# Side-chain replacements in a minibinder against a putative restriction endonuclease

The target is a putative restriction endonuclease domain-containing protein from Ignavibacteriota.

Target sequence: MKVTYQDILALGETNRRIELFDGECIMPAMPTSQHQYIATRLAVYIFNYVEGRGLGKTFGSPVDVYVSETTVLQPDLSYLSNERLFIDDGNKLNGAPDLVIEILSQATEQRDRTFKFREYTRSGAKEYWLVSPDKKEIEVYQNSEKGFEPAALYRRSDTLNTPLFGDIQLKVGLIFE

Starting binder sequence: MLKNLNKKEEKIFKKHRKKFKGKKREDIVLNKEEFDDIVEFIVSYVEDFKDEGLSKGYVFEEFMDEIMEPD

The two are predicted to dock like this:
Amino acid sequence: MKVTYQDILALGETNRRIELFDGECIMPAMPTSQHQYIATRLAVYIFNYVEGRGLGKTFGSPVDVYVSETTVLQPDLSYLSNERLFIDDGNKLNGAPDLVIEILSQATEQRDRTFKFREYTRSGAKEYWLVSPDKKEIEVYQNSEKGFEPAALYRRSDTLNTPLFGDIQLKVGLIFE
Amino acid sequence: MLKNLNKKEEKIFKKHRKKFKGKKREDIVLNKEEFDDIVEFIVSYVEDFKDEGLSKGYVFEEFMDEIMEPD
């Protein structure tokens, strides 16, 4: 038997974040201040770019990404394009947004690199970014007919750009400062 | 605080405390059996104290905190 999204909803409001990984509940530990600092800086940069150009919506954590009744994930950051706004039903995203960003920690990295990687590939994400606080790097994967493929690795001294945003010029070192 | 557990509630609590007592703030993983035990506890406890208007979410939070608390 597997835990379902309906089972989670039946608990009502809780202070604990709950994700579903093929019917198993995961309640993440409190993130570090370093994690939250990086998340905030990256979110502001992406939000200002997206909103300034009317490209769609930016989401922080938590937001439910509903893959199936037994798989519901909560990315650290995401971007949902105007053409895919229909997946946002006001309560959850019914499929992965165009950009999903996970900020790695020791507790989460294996799932981010395996289970979440596969599920976001299958559910509509165009790009998947893995942000490493320890290495001060951003790994970028881009979706294709063969799934997510490595597209770039950005280090502190690099400037990130992506076909999702066209002319964005994100100075990677600034999110880790 | 959880108080005055009945025998069923106490059995569930002790079972999960054995597994989770003193665990640090790391990701907690619950399978279906464990989740169902916790739901059974919550439903029973809320009914036992129905006049207090406790929410399921509140009881869930208290249960998780107390089974993890170190000695």

All structures and binding changes here are computational predictions, not measurements.

## Variant 1: Asp65→Arg

Is the binder replacement Asp65→Arg an improvement or a regression over the starting design?

Result: Neither; predicted binding is on par. Asp65, in the binder's third helix, forms a salt bridge with target Arg16, whereas arginine finds no lasting partner. The bridge appears dispensable. The starting design remains the incumbent, the best design so far.

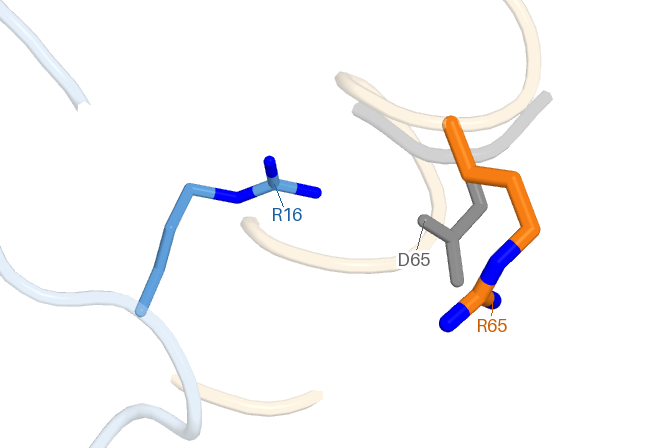
Asp65→Arg, with the old side chain in gray, the new one in orange and target Arg16 in blue. Here and below, any dashes link polar atoms that lie close in one sampled model; a bond that most other predictions lack is treated as absent in the text.

## Variant 2: Lys56→Leu and Phe60→Ile

Would Lys56→Leu with Phe60→Ile make the binder hold the target any differently?

Result: No, essentially no differently in the model. In the third helix, position 56 moves from target Leu11 to Thr14. The smaller Ile60 keeps target Thr14 and Arg16 but loses Leu11, Ile18 and Met27. New contacts elsewhere, including binder Phe35 against target Met27, may compensate. Neither replacement is kept.

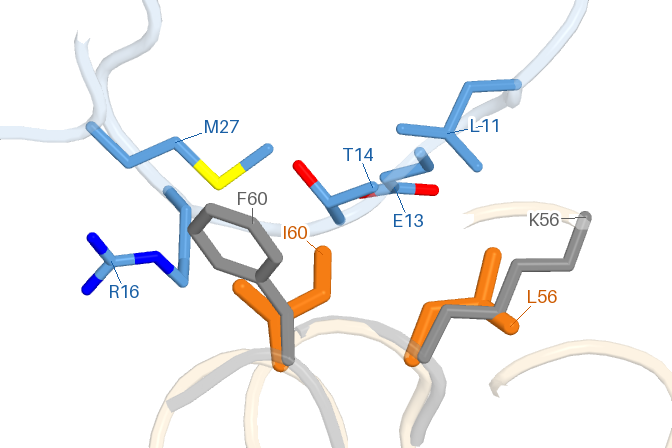
Phe60→Ile and Lys56→Leu near target Leu11, Thr14, Arg16 and Met27, with the old binder laid onto the new pose.

## Variant 3: Val39→Phe

Is Val39→Phe a neutral change as far as binding goes?

Result: No, it is predicted to be beneficial. Valine, in the second helix, only grazes target Leu11. Phenylalanine rests against both Ala10 and Leu11 of a target helix, so its longer reach probably covers more nonpolar surface. This variant becomes the incumbent.

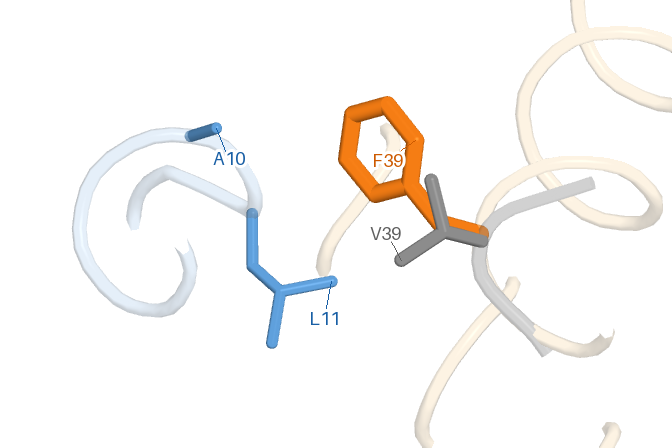
Val39→Phe beside target Ala10 and Leu11.

## Variant 4: Phe35→Arg, Met64→Phe and Asp65→Tyr

Do Phe35→Arg, Met64→Phe and Asp65→Tyr confer improved recognition of the target?

Result: No, predicted recognition worsens greatly. The model cannot place this variant reliably. In the incumbent, second-helix Phe35 nestles among target Val3, Asp7, Ile8, Leu11 and Cys25, while Met64 brushes target Met27 and Asp65 pairs with target Arg16. Putting a charge into Phe35's largely nonpolar site is a plausible cause, though the three replacements are not separated. The incumbent stays.

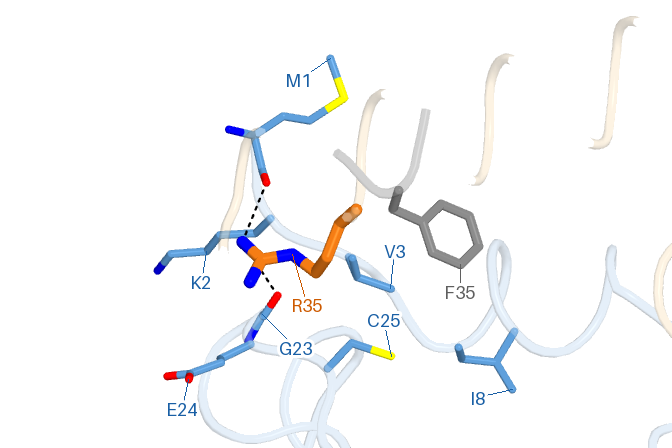
Phe35→Arg near target Val3, Ile8, Glu24 and Cys25.

## Variant 5: Val29→Ala

In terms of binding, is Val29→Ala an improvement or a regression?

Result: Neither; it is predicted to match the incumbent. At this loop position, alanine touches target strand residues Glu24 and Ile26 just as valine does, suggesting that the extra methyl groups add little. The replacement is not kept.

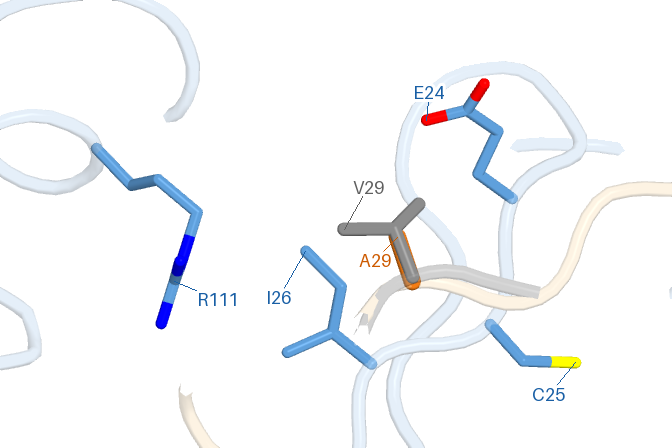
Val29→Ala with target Glu24, Cys25, Ile26 and Arg111.

## Variant 6: Val29→Ala, Leu30→Lys and Phe35→Met

Would Val29→Ala, Leu30→Lys and Phe35→Met leave the design binding any differently?

Result: Yes, far more weakly, the model predicts. No dependable bound arrangement emerges. The incumbent's loop residue Leu30 shares a backbone hydrogen bond with target Cys25 and lies against target Met27. Since Val29→Ala alone is neutral, the likelier causes are the new charge at 30, the missing ring at 35, or both. The incumbent stays.

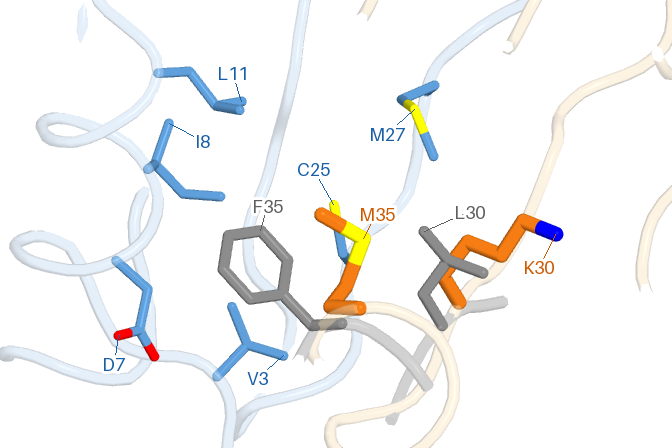
Phe35→Met and Leu30→Lys near target Val3, Leu11, Cys25 and Met27.

## Variant 7: Lys56→Leu

Is Lys56→Leu on its own neutral for binding?

Result: Yes, it is predicted to be neutral. Lysine lies against target Leu11, while leucine only skims Ala10 and Leu11. A more hydrophobic side chain does not automatically pack better, and the incumbent keeps its lysine.

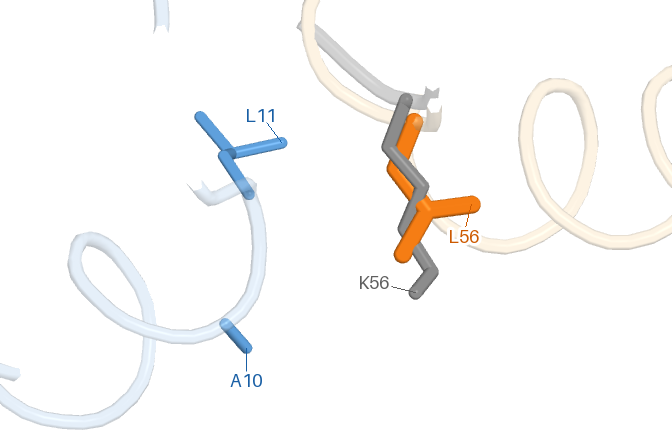
Lys56→Leu beside target Ala10 and Leu11.

## Variant 8: Phe35→Leu and Glu61→Lys

Do Phe35→Leu and Glu61→Lys improve recognition of the target?

Result: No, modelled recognition worsens. Of the ring's partners, Leu35 retains only target Val3. Third-helix Glu61 hydrogen-bonds to the backbone of target Asn15 and Arg16 and forms a salt bridge with that arginine; lysine reverses the charge and merely brushes this loop. Either loss could contribute, and the incumbent stays.

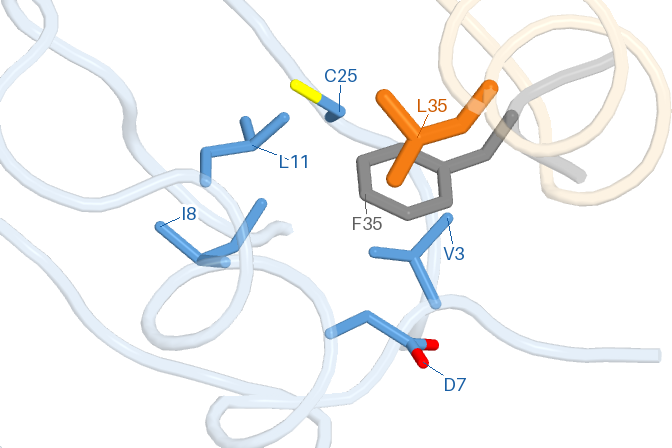
Phe35→Leu with target Val3, Asp7, Ile8, Leu11 and Cys25.

## Variant 9: Phe35→His and Glu61→Lys

Is Phe35→His with Glu61→Lys an improvement or a regression over the incumbent?

Result: A large regression in predicted binding. The binder's placement becomes uncertain. This variant differs from the previous one only at position 35, so histidine fares worse than leucine there, at least alongside Lys61. Its polar ring probably suits the hydrophobic patch poorly. Neither replacement is kept.

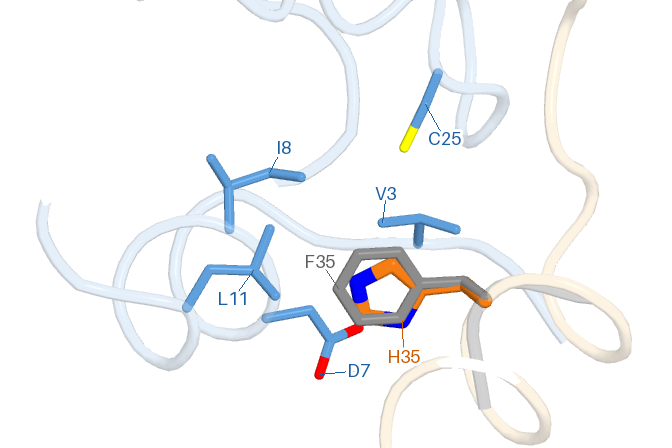
Phe35→His near target Val3, Ile8, Leu11 and Cys25, with the variant laid onto the earlier design's pose.

## Variant 10: Asp65→Asn

Would Asp65→Asn change how strongly the design binds?

Result: No, computed binding is essentially the same. Asparagine keeps aspartate's size but lacks its charge, and the salt bridge to target Arg16 disappears. As with arginine here, the loss seems to cost little. The incumbent stays.

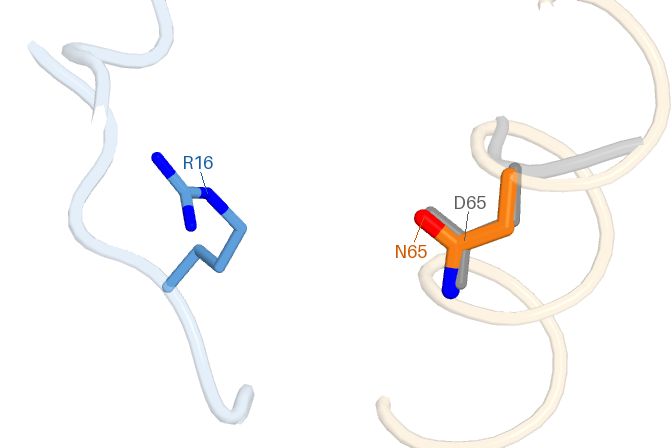
Asp65→Asn near target Arg16.

## Variant 11: Lys56→Arg and Glu61→Asp

Are Lys56→Arg and Glu61→Asp together a neutral change?

Result: No, they benefit predicted binding. Arg56 keeps the contact with target Leu11 and adds a hydrogen bond to the backbone of target Ala10. The shorter Asp61 gives up the salt bridge to target Arg16 and sits against Thr14 and Asn15, still bonding to the latter's backbone. Binder Asp27 also gains contacts with target Ile26, Pro28 and Ala29. Both charges are preserved, so better geometry is a likely reason, though neither replacement is tested alone. This is the new incumbent.

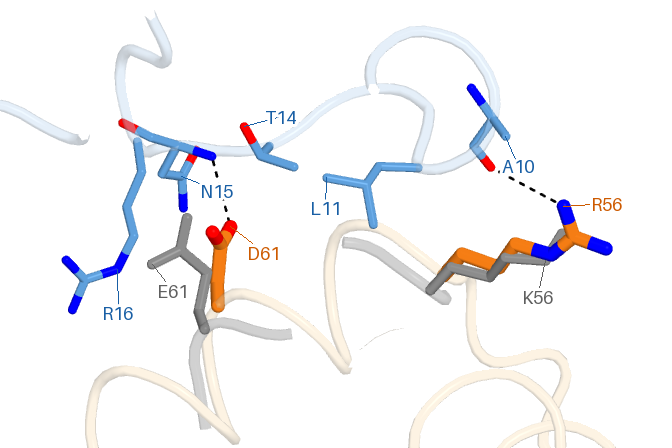
Glu61→Asp and Lys56→Arg with target Ala10, Leu11, Thr14, Asn15 and Arg16.

## Variant 12: Glu69→Ala

Does Glu69→Ala confer improved recognition of the target?

Result: No; predicted recognition is unaffected. Neither side chain makes lasting contact with the target from this loop near the binder's C-terminus. The replacement is not kept.

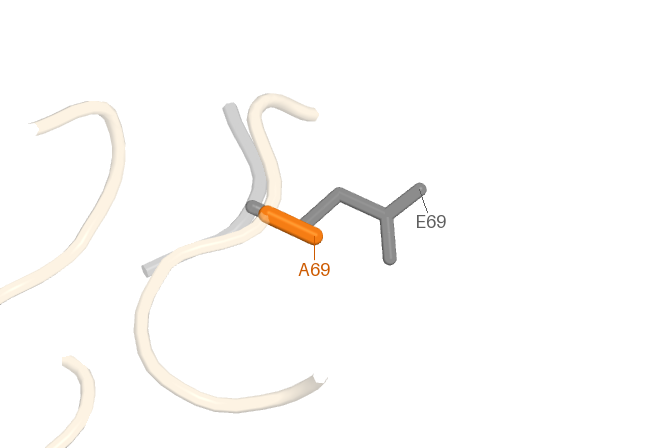
Glu69→Ala, with no target residue close enough to draw.

## Variant 13: Leu30→Glu and Phe39→Tyr

For binding, is Leu30→Glu with Phe39→Tyr an improvement or a regression?

Result: A large predicted regression. Glu30 keeps the backbone hydrogen bond with target Cys25 but loses Met27, and Tyr39 keeps target Ala10 but loses Leu11. Binder Asp27 also loses its recently gained contacts. Both replacements bring polar groups to nonpolar surfaces, which may explain the decline, though their shares are unknown. The incumbent stays.

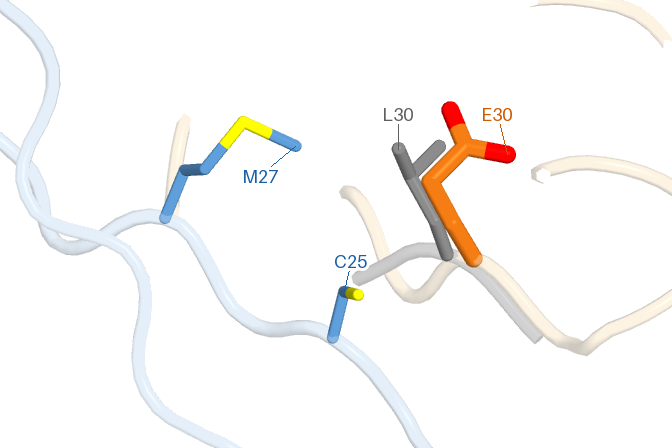
Leu30→Glu beside target Cys25 and Met27.

## Variant 14: Arg25→Trp, Ile28→Val and Val29→Ala

Would Arg25→Trp, Ile28→Val and Val29→Ala leave the design binding any differently?

Result: Yes, it is expected to bind more strongly. In this binder loop, Arg25 only grazes the target, whereas tryptophan spreads across target Arg16, Met27 and Ala29. Position 28 loses its packing and backbone hydrogen bond with target Met27, while position 29 keeps its partners. Nearby, binder Asp27 loses contacts as Glu26 engages target Ala107 and Arg111. The broad indole ring may outweigh the losses, but the gain belongs to the three replacements together. All enter the incumbent.

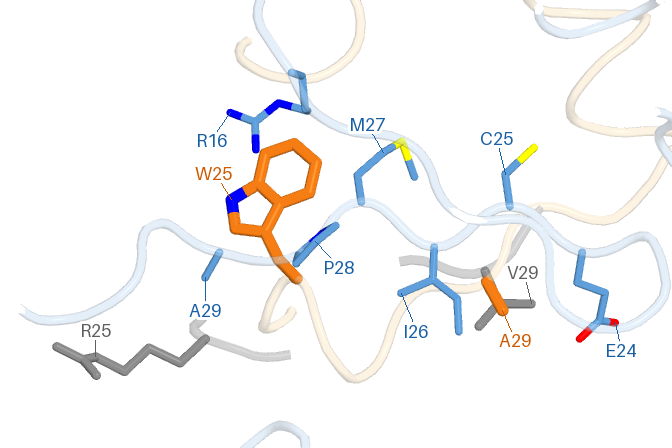
Arg25→Trp and Val29→Ala near target Arg16, Glu24, Ile26, Met27 and Ala29, with the old binder laid onto the new pose.

## Variant 15: Glu26→Asp, Phe60→Trp and Asp61→Val

Is the combination of Glu26→Asp, Phe60→Trp and Asp61→Val neutral?

Result: No, it is detrimental to predicted binding. Loop residue Asp26 gains contacts, including a salt bridge with target Arg111, and Trp60 reaches target Cys25. However, Val61 cannot make aspartate's hydrogen bonds to the backbone of target Asn15 and Arg16. Binder Leu30 also stops packing against target Cys25 and Met27, and binder Phe35 loses that cysteine, perhaps crowded by the tryptophan. These losses may outweigh the gains. The incumbent stays.

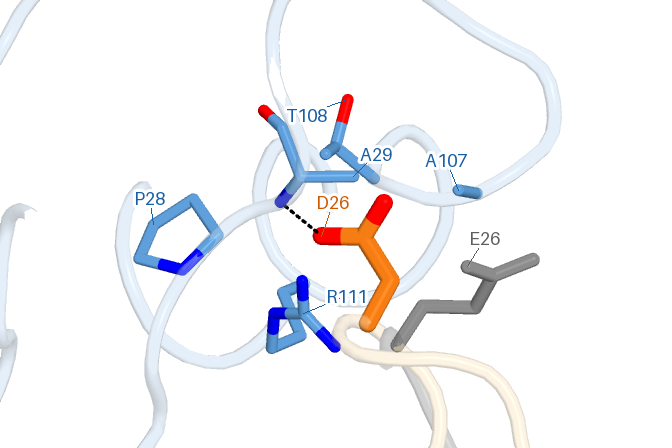
Glu26→Asp with target Pro28, Ala29, Ala107 and Arg111.

## Variant 16: Ala29→Val, Phe49→His and Tyr58→Glu

Do Ala29→Val, Phe49→His and Tyr58→Glu improve recognition?

Result: No; computed recognition is about the same. Val29 touches target Glu24 but no longer Ile26. Second-helix position 49 has no lasting target contact, and third-helix position 58 only brushes target Glu13, before and after. Hydrogen bonds lost by binder Glu26 and Asp61 carry no evident cost. None of the replacements is kept.

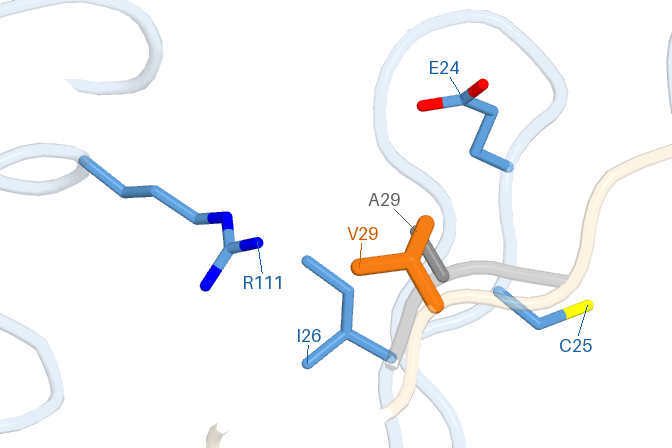
Ala29→Val near target Glu24, Cys25, Ile26 and Arg111.

## Variant 17: Ala29→Val

Is Ala29→Val alone an improvement or a regression?

Result: Neither; modelled binding is on par. Both side chains lie against target Glu24 and Ile26, again suggesting that either fits. The incumbent keeps alanine.

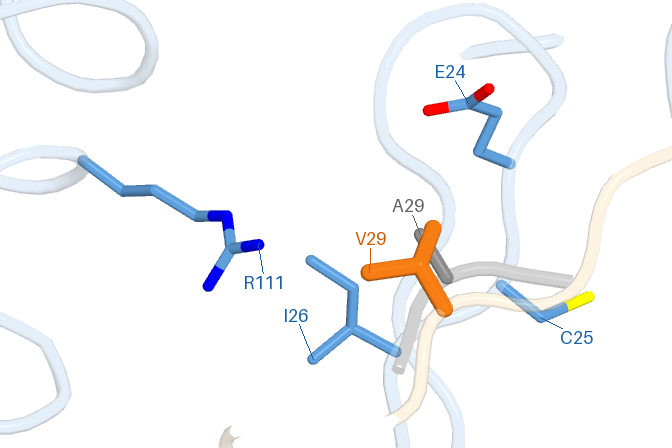
Ala29→Val with target Glu24, Cys25, Ile26 and Arg111.

## Variant 18: Tyr58→Glu, Met68→Arg and Glu69→Ala

Would Tyr58→Glu, Met68→Arg and Glu69→Ala make the design bind any differently?

Result: Yes, more weakly, according to the prediction. Position 58 still just skims target Glu13, and positions 68 and 69, where the third helix ends, make no lasting contact before or after. Elsewhere, binder Glu26 loses its hydrogen bond to target Arg111, and binder Ala29 loses target Glu24 and Ile26. The replaced residues' own contacts do not explain the decline. The incumbent stays.

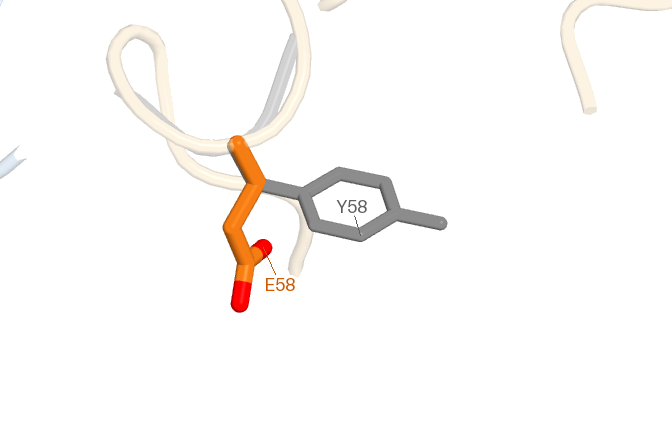
Tyr58→Glu, with no target residue close enough to draw.

## The design with Arg25→Trp, Ile28→Val, Val29→Ala, Val39→Phe, Lys56→Arg and Glu61→Asp

The overall best is variant 14, which also carries the replacements from variants 3 and 11. It is predicted to bind far better than the starting design, and its interface is modelled with confidence.

Final binder sequence: MLKNLNKKEEKIFKKHRKKFKGKKWEDVALNKEEFDDIFEFIVSYVEDFKDEGLSRGYVFDEFMDEIMEPD

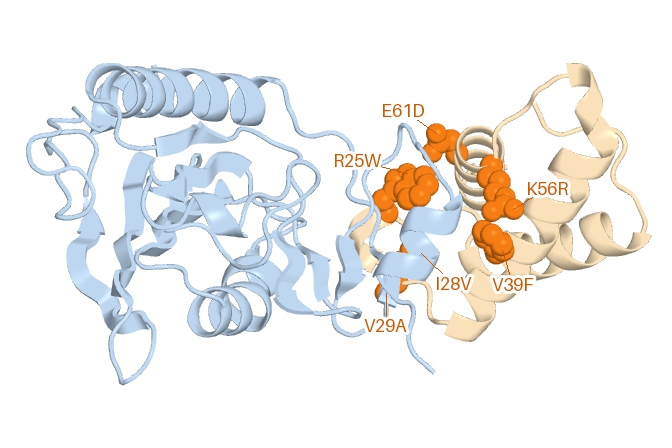
The final complex, with the target in pale blue, the binder in pale orange and side chains that differ from the start as orange spheres.

## What this target wants from a binder

The predictions favor hydrophobic coverage around target Leu11, Cys25 and Met27. Binder Phe35 and Leu30 appear central: every variant replacing either fares worse, though always alongside other replacements. Phenylalanine at 39 gives the only gain traced to a single replacement. Binder Trp25 extends the coverage as part of a favorable trio, and Phe60 adds packing, although isoleucine is tolerated there alongside Leu56.

Around this core, the predictions favor side chains that hydrogen-bond to the target's backbone, as the pair Arg56 and Asp61 do. Binder position 29 accepts alanine or valine, and the salt bridge from position 65 seems optional.

The predictions argue against charged or polar side chains at binder positions 30 and 35, and against shrinking Phe35. Tyrosine at 39, tryptophan at 60 and lysine or valine at 61 warrant caution, since each appears only in unfavorable combinations.